# Fitting a Nanobody to Ribonuclease Th1

Guanyl-specific ribonuclease Th1, an RNA-cleaving enzyme, posed a problem of mixed chemistry. Its site set acidic and basic side chains among aromatic rings and polar loops, and covering such groups means replacing the interactions they make with water.

Target sequence: DTATCGKVFYSASAVSAASNAACNYVRAGSTAGGSTYPHVYNNYEGFRFKGLSKPFYEFPILSSGKTYTGGSPGADRVVINGQCSIAGIITHTGASGNAFVACGGT

Starting nanobody: QVQLVEYGGGSVQAGGYLRLSCVASGSTSRIDYMGWYRQAPGKERELVASIFRDGSTYYADSVKGRFTISRDNAKNTVYLQMNSLKPEDTAVYYCAANYEGPDARAYWGQGTQVTVSS

This is the structural model for those sequences.
Amino acid sequence: DTATCGKVFYSASAVSAASNAACNYVRAGSTAGGSTYPHVYNNYEGFRFKGLSKPFYEFPILSSGKTYTGGSPGADRVVINGQCSIAGIITHTGASGNAFVACGGT
Amino acid sequence: QVQLVEYGGGSVQAGGYLRLSCVASGSTSRIDYMGWYRQAPGKERELVASIFRDGSTYYADSVKGRFTISRDNAKNTVYLQMNSLKPEDTAVYYCAANYEGPDARAYWGQGTQVTVSS
Repeated sequence: DTATCGKVFYSASAVSAASNAACNYVRAGSTAGGSTYPHVYNNYEGFRFKGLSKPFYEFPILSSGKTYTGGSPGADRVVINGQCSIAGIITHTGASGNAFVACGGT
Repeated sequence: QVQLVEYGGGSVQAGGYLRLSCVASGSTSRIDYMGWYRQAPGKERELVASIFRDGSTYYADSVKGRFTISRDNAKNTVYLQMNSLKPEDTAVYYCAANYEGPDARAYWGQGTQVTVSS
């Protein structure tokens, strides 16, 4: 799977790396560095993650291509569920306030 | 520019209870997420419970049914009621807050020690 968030393109390997990192943290019950990521994503926006059950977790995916380990999260998130399936890629880019919109290709 | 201060830690015998509070001050209007985490010596910090702006909650399996998270938005305070405490609940408990956004930062309290003796 690939994603485009605003003008930022994410390769399948970037999405996979971010989702795998998120999965490792979720399974350990821990977070990256001094951040609260990953944490539960409540889906206030109402995205349809068909075939996937709650809970969902959000985790930063970085335009640099590096795996998030703390610090500024940027605008973009990978969303996984408790079984570590990728539910979607979402972004603050193009959304109002602290809301999300779906990235393209998701 | 959010400060978090935890209160209510202490020592208690197994089977007992404690209530932690976390008071947030500063630029708090943008906080979407608050949670309690804990870290025992030699272990990674782990999520205990979380509460969101709409009041929805989430609990780690190890505390479900024993701990309750709640919030008083007027006081910018989040509570953790800990019942039926066990020695394995011994840890430093941290309050955390985050607002959602591209420049979001996590804010952490300094922690409060909870010790449960058998």

All structures and effects on binding came from computational prediction rather than measurement. Each round compared a changed binder with the reference, the best design so far, and changes were kept only if they improved on it. Numbering is sequential along each chain, without an antibody scheme; CDR1, CDR2 and CDR3 are the binder's variable loops.

## Round 1

The binder received valine in place of Glu100. This CDR3 glutamate had formed a salt bridge with target Arg77 and hydrogen bonds with target Tyr37 and His92, while lying near the target's like-charged Glu58.

With this change, engagement was predicted to be greatly impaired. No reliable binding geometry emerged. Losing the carboxylate's partners probably outweighed any relief from repulsion.

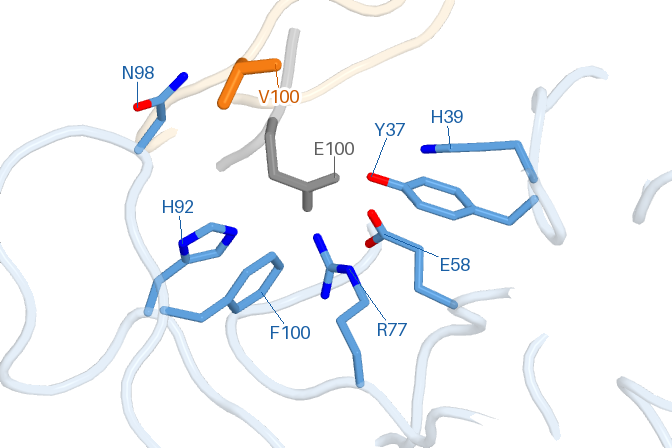
Valine (orange) in place of Glu100 (gray), overlaid on the reference pose, with target Tyr37, Glu58, Arg77 and His92 (blue). Only one of the repeated predictions is pictured each time, with dashes for its possible hydrogen bonds; the description keeps to bonds found in a majority of the models.

## Round 2

This variant had isoleucine in place of Phe52, leucine in place of Ala96 and glycine in place of Asp103. Phe52, in CDR2, had rested against target Val40 and Asn42; the CDR3 pair had grazed target Thr36 and Ser72, respectively.

Compared with the reference, it showed a large loss of predicted affinity. Its placement was uncertain, and no single change could be blamed.

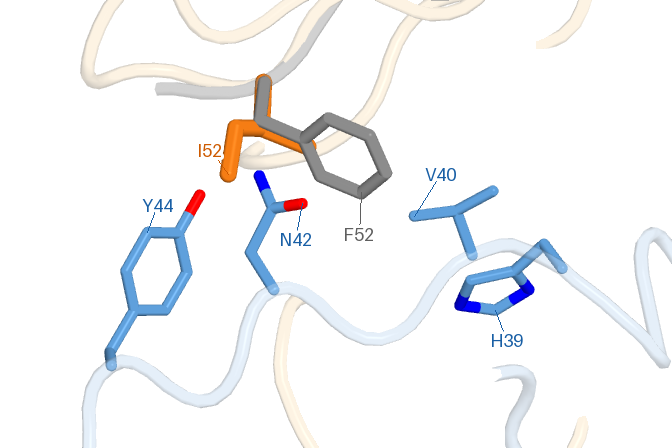
Isoleucine in place of Phe52, overlaid on the reference pose, with target Val40 and Asn42.

## Round 3

Glycine in place of binder Asn98 removed a CDR3 side chain that had lightly touched target Thr36, Tyr37 and His39.

The computed effect on binding was unfavorable. New contacts could not be assigned, but glycine may have made the loop too flexible.

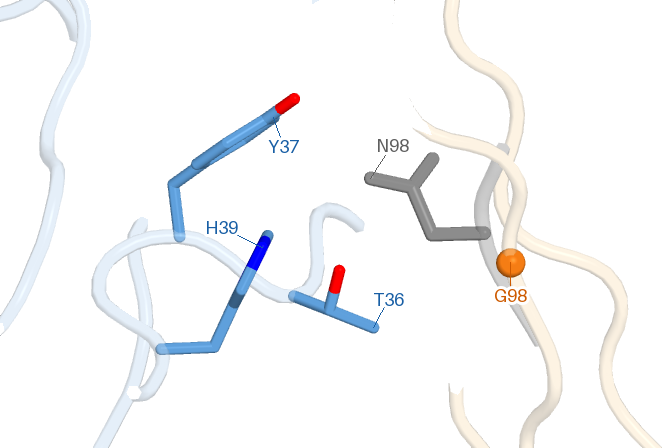
Glycine in place of binder Asn98, with target Thr36, Tyr37 and His39.

## Round 4

The changes were serine in place of Tyr33, glutamate in place of Asp103 and glycine in place of Ala106. Tyr33, in CDR1, had lain against target Thr36 and His39, Asp103 had skimmed target Ser72, and Ala106 had met target Ser35.

Together they were predicted to make the nanobody bind worse. No dependable pose resulted; shrinking positions 33 and 106 possibly removed useful packing.

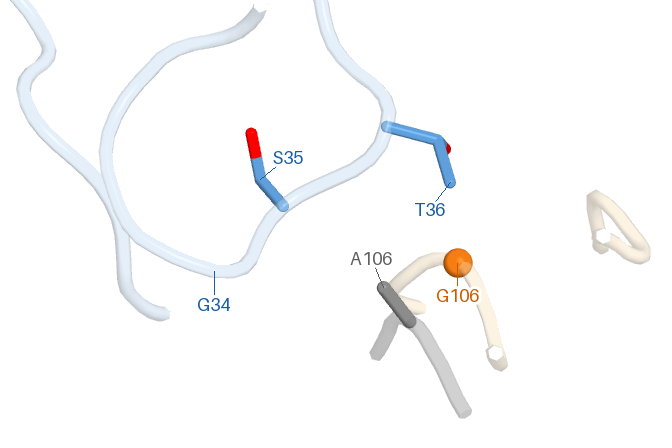
Glycine in place of Ala106, with target Gly34, Ser35 and Thr36.

## Round 5

Next came phenylalanine in place of Tyr58, proline in place of Glu100 and aspartate in place of Ala104. Tyr58, in CDR2, had contacted target Val40 and Pro55 and hydrogen-bonded to target Tyr57. Glu100 had paired with target Arg77, and Ala104 had brushed target Tyr37 and Pro73.

The expected effect on affinity was detrimental. The complex was poorly defined, and the missing carboxylate was one plausible cause among several.

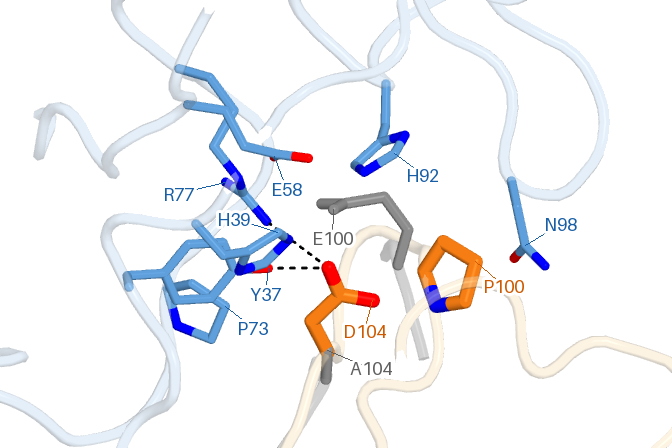
Proline in place of Glu100 and aspartate in place of Ala104, with target Tyr37, Pro73 and Arg77.

## Round 6

Proline in place of Glu100 and aspartate in place of Ala104 returned, now with tyrosine in place of Pro102. Pro102 had nestled against target Ala75 and His92, its backbone hydrogen-bonding to target Ser72 and Gly74.

Engagement was predicted to be severely impaired. The binder found no convincing position, perhaps because CDR3 lost both its salt bridge and its shape.

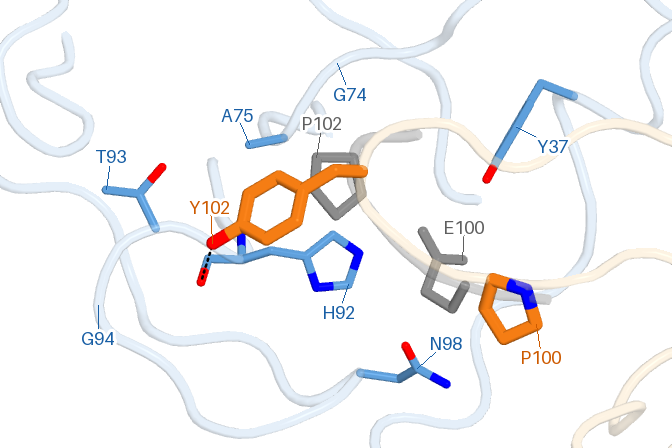
Proline in place of Glu100 and tyrosine in place of Pro102, with target Gly74, Ala75 and His92.

## Round 7

CDR3 received arginine in place of Asn98, serine in place of Tyr99 and glutamate in place of Gly101. Binder Asn98 had made only glancing contacts and Tyr99 no steady ones, whereas the Gly101 backbone had hydrogen-bonded to target Arg77 and His92.

Relative to the reference, modelled affinity fell sharply. The geometry was unresolved, though a side chain at position 101 might have disturbed those backbone bonds.

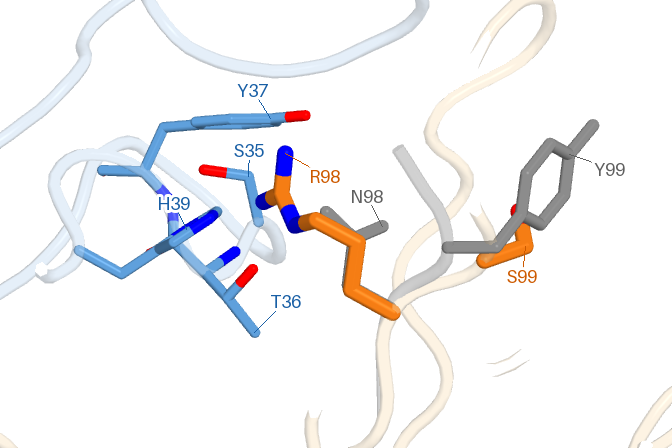
Arginine in place of binder Asn98 and serine in place of Tyr99, overlaid on the reference pose, with target Thr36, Tyr37 and His39.

## Round 8

Leucine in place of Tyr33 exchanged the phenol lying against target Thr36 and His39 for a branched hydrocarbon.

The computed effect on binding was strongly favorable, and this variant became the reference. Leu33 kept only the packing against His39, while neighboring Asp32 gained a hydrogen bond and packing with target Tyr44. Binder Glu44 lost its packing with target Ser30, and binder Ser56 its hydrogen bond to target Asn42. A hydrophobic side chain without a hydroxyl may have been easier to bury, letting CDR1 settle differently.

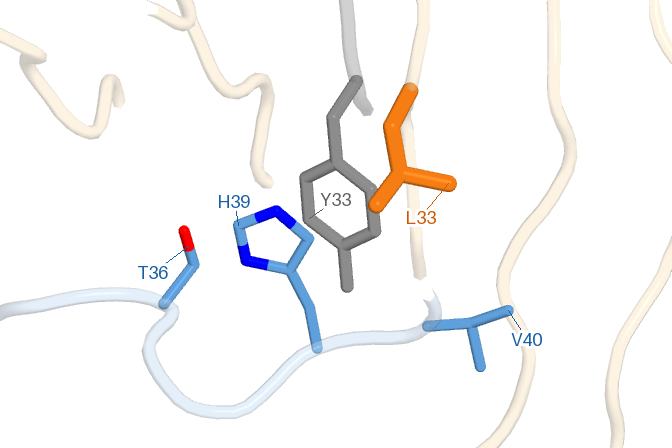
Leucine in place of Tyr33, with target Thr36, His39 and Val40.

## Round 9

This round combined serine in place of Asp54, phenylalanine in place of Ala96 and serine in place of Asp103. Asp54 had grazed target Asn42 and Tyr44, Ala96 had just reached target Thr36, and Asp103 had lacked a steady partner.

The combination was predicted to make the nanobody bind much worse. No trustworthy contacts were available, but crowding at position 96 was a possible cause.

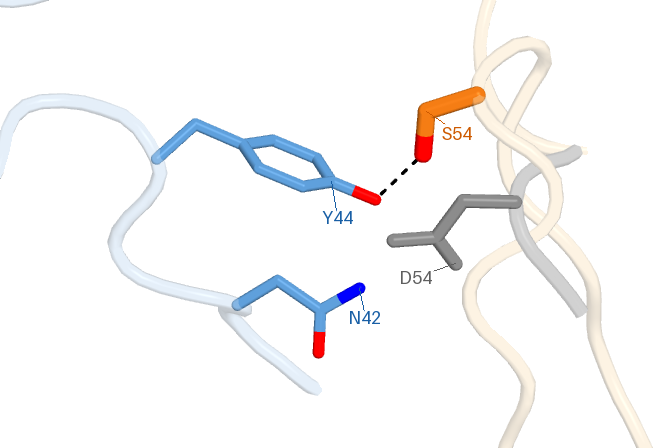
Serine in place of Asp54, with target Asn42 and Tyr44.

## Round 10

The binder took valine in place of Asp54, leucine in place of Pro102 and glycine in place of Ala106. Asp54 had bordered target Asn42 and Tyr44, Pro102 had fitted against target Ala75 and His92, and Ala106 against target Ser35.

The expected effect on affinity was highly detrimental. The pose was uncertain; removing a proline while adding a glycine may have loosened CDR3.

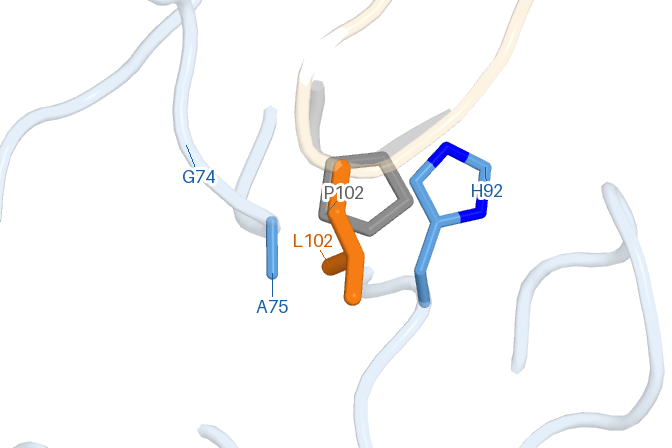
Leucine in place of Pro102, with target Gly74, Ala75 and His92.

## Round 11

The changes were leucine in place of Phe52, arginine in place of Ser56 and leucine in place of Ala104. Phe52 had covered target Val40, Asn42 and Tyr44. Ser56 had brushed target Asn42, and Ala104 target Tyr37, Pro73 and Arg77.

With these changes, predicted engagement was greatly impaired, and no clear arrangement emerged. Arginine might have repelled target Lys54, or Leu104 might have crowded its neighbors.

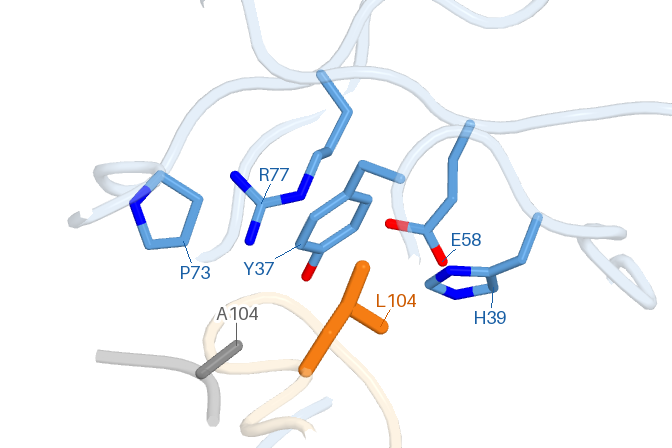
Leucine in place of Ala104, overlaid on the reference pose, with target Tyr37, Pro73 and Arg77.

## Round 12

CDR2 received leucine in place of Phe52, glutamate in place of Ser56 and leucine in place of Tyr58. The old residues had spanned target Val40, Asn42, Tyr44 and Pro55, with Tyr58 hydrogen-bonded to target Tyr57.

Compared with the reference, this binder showed a gain in predicted affinity, and all three changes were kept. Glu56 formed a salt bridge with target Lys54 and, like Leu52, lay against target Val40 and Asn42. Leu58 gave up the hydrogen bond but packed against target Val40, Pro55 and Tyr57. Charge pairing and nonpolar fit plausibly helped, although neither was tested alone.

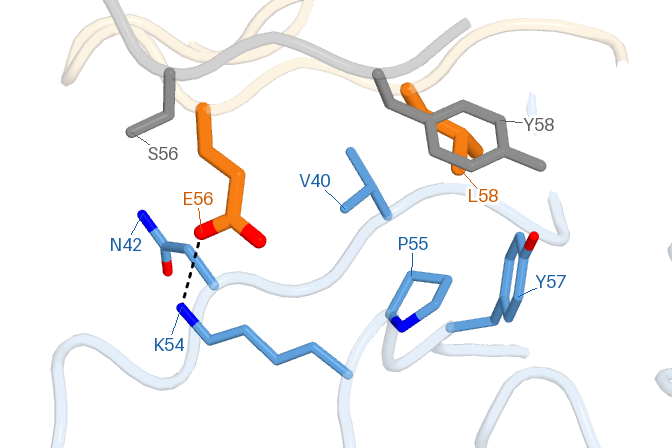
Leucine in place of Tyr58 and glutamate in place of Ser56, with target Val40, Lys54, Pro55 and Tyr57.

## Round 13

Tyrosine in place of Pro102 was tried alone. The proline had adjoined target Ala75 and His92 and shared a backbone hydrogen bond with target Gly74.

The computed effect on binding was strongly unfavorable. The binder could not be placed reliably, suggesting that this spot suited proline's compact, rigid ring.

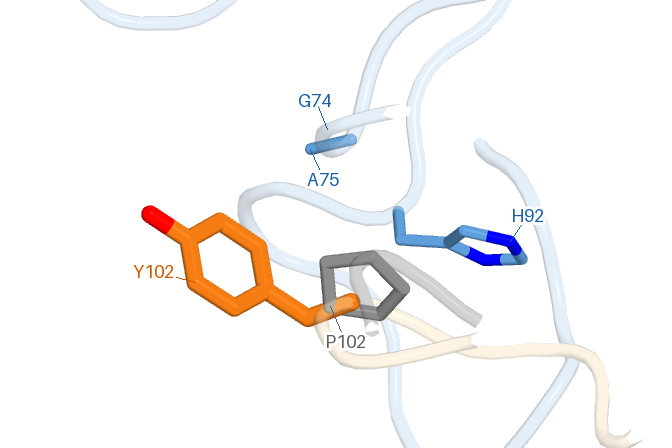
Tyrosine in place of Pro102, with target Gly74, Ala75 and His92.

## Round 14

Serine in place of Gly101 added a small side chain where the backbone had bonded to target Arg77 and His92.

This was predicted to make the nanobody bind far worse, with no well-defined complex. The loop probably needed either glycine's minimal size or its unusual backbone angles.

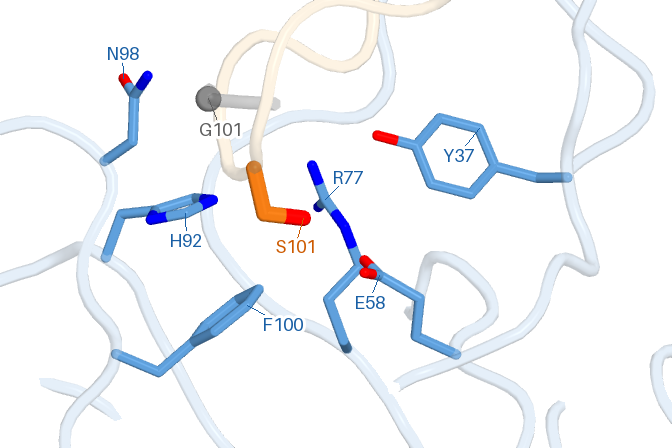
Serine in place of Gly101, overlaid on the reference pose, with target Arg77 and His92.

## Round 15

The binder carried lysine in place of Ser50, glycine in place of Asn98 and glycine in place of Pro102. Ser50 had skimmed target Val40, Asn98 had hydrogen-bonded to target Thr36, and Pro102 had met target Gly74, Ala75 and His92.

The expected effect on affinity was severely detrimental. Contacts remained undetermined, though the glycines may have left CDR3 too mobile.

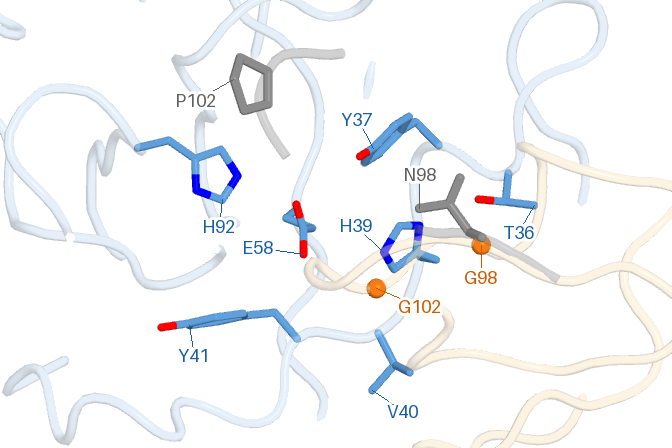
Glycines in place of binder Pro102 and Asn98, overlaid on the reference pose, with target Thr36, His39 and His92.

## Round 16

Aspartate in place of Glu56 shortened the side chain that had paired with target Lys54 and rested on target Val40 and Asn42.

Engagement was predicted to be impaired. Asp56 lost the salt bridge and only grazed Asn42, although binder Asp32 regained packing with target Tyr44. Since the charge was unchanged, reach was the likely explanation.

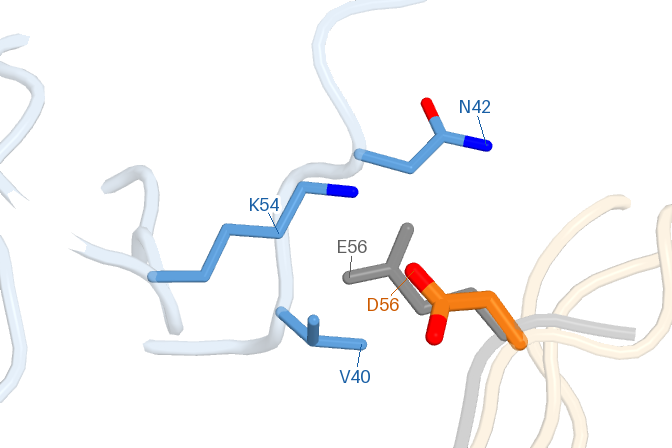
Aspartate in place of Glu56, with target Val40, Asn42 and Lys54.

## Round 17

The changes were serine in place of Arg30, phenylalanine in place of Leu33 and glycine in place of Ala104. Arg30, in CDR1, had hydrogen-bonded to target Asn98. Leu33 had by now packed against target Thr36 and His39, and Ala104 against target Tyr37 and Pro73.

The variant showed higher modelled affinity than the reference and replaced it. Phe33 kept both partners, binder Ser30 had no steady contact, and Gly104 merely brushed Pro73. Elsewhere, binder Asp32 gained packing with target Tyr44, and binder Tyr37 with target Thr31. Binder Asn98 shifted its packing from target Thr36 to His39, while Leu52 and Glu56 lost some of theirs. A ring without a hydroxyl may have suited position 33, but the contacts did not single out a cause.

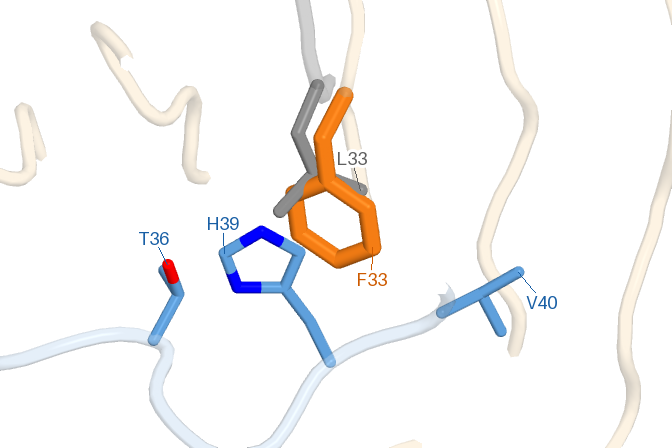
Phenylalanine in place of Leu33, with target Thr36, His39 and Val40.

## Round 18

Glutamine in place of Ala96 put a longer, polar side chain where a methyl group had just reached target Thr36.

The computed effect on binding was strongly unfavorable, and no credible pose emerged. Limited room was a reasonable inference, consistent with the variants carrying leucine or phenylalanine here.

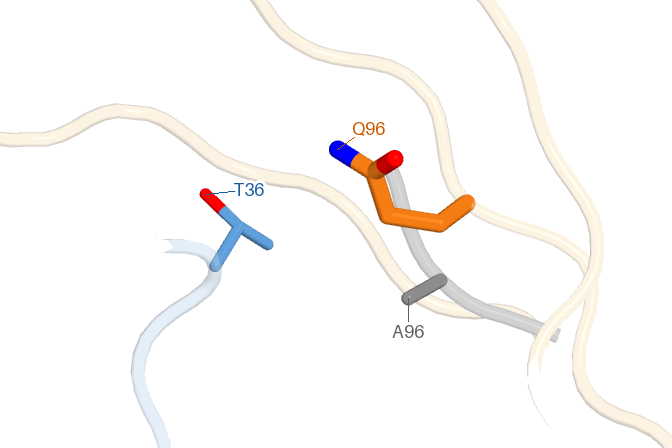
Glutamine in place of Ala96, with target Thr36.

## What the predictions favored

The best design came from round 17 and carried Ser30, Phe33, Leu52, Glu56, Leu58 and Gly104. It was predicted to bind far better than the start, with a confidently modelled interface.

Final nanobody: QVQLVEYGGGSVQAGGYLRLSCVASGSTSSIDFMGWYRQAPGKERELVASILRDGETLYADSVKGRFTISRDNAKNTVYLQMNSLKPEDTAVYYCAANYEGPDGRAYWGQGTQVTVSS

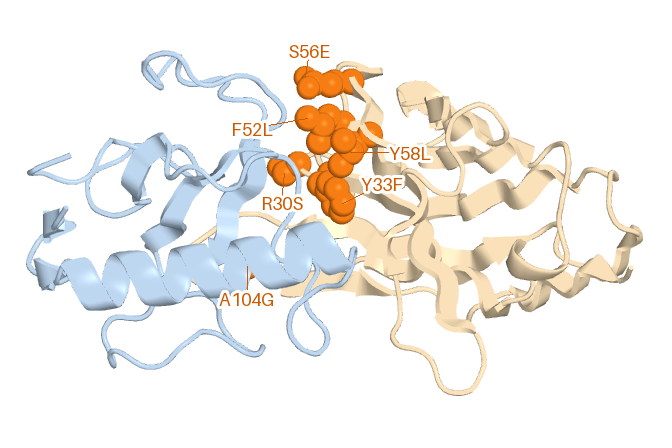
The final complex, with the target pale blue, the binder pale orange and side chains differing from the start as orange spheres.

The predictions favored a CDR3 core of Glu100, Gly101 and Pro102: a carboxylate for target Tyr37, Arg77 and His92, a glycine bonding through its backbone, and a compact ring against target Ala75 and His92. Binder Asn98 supported this core, while framework Leu47 and Trp108, never varied, bonded to the target's backbone.

Around the core, the predictions favored leucine or phenylalanine at binder position 33, against target His39, and an acid at 56 long enough to reach target Lys54. Leucines at 52 and 58, Ser30 and Gly104 were favored only within combinations. The predictions argued against removing the binder's carboxylate at 100, enlarging Ala96 or Gly101, replacing Pro102, or reducing its Asn98 to glycine.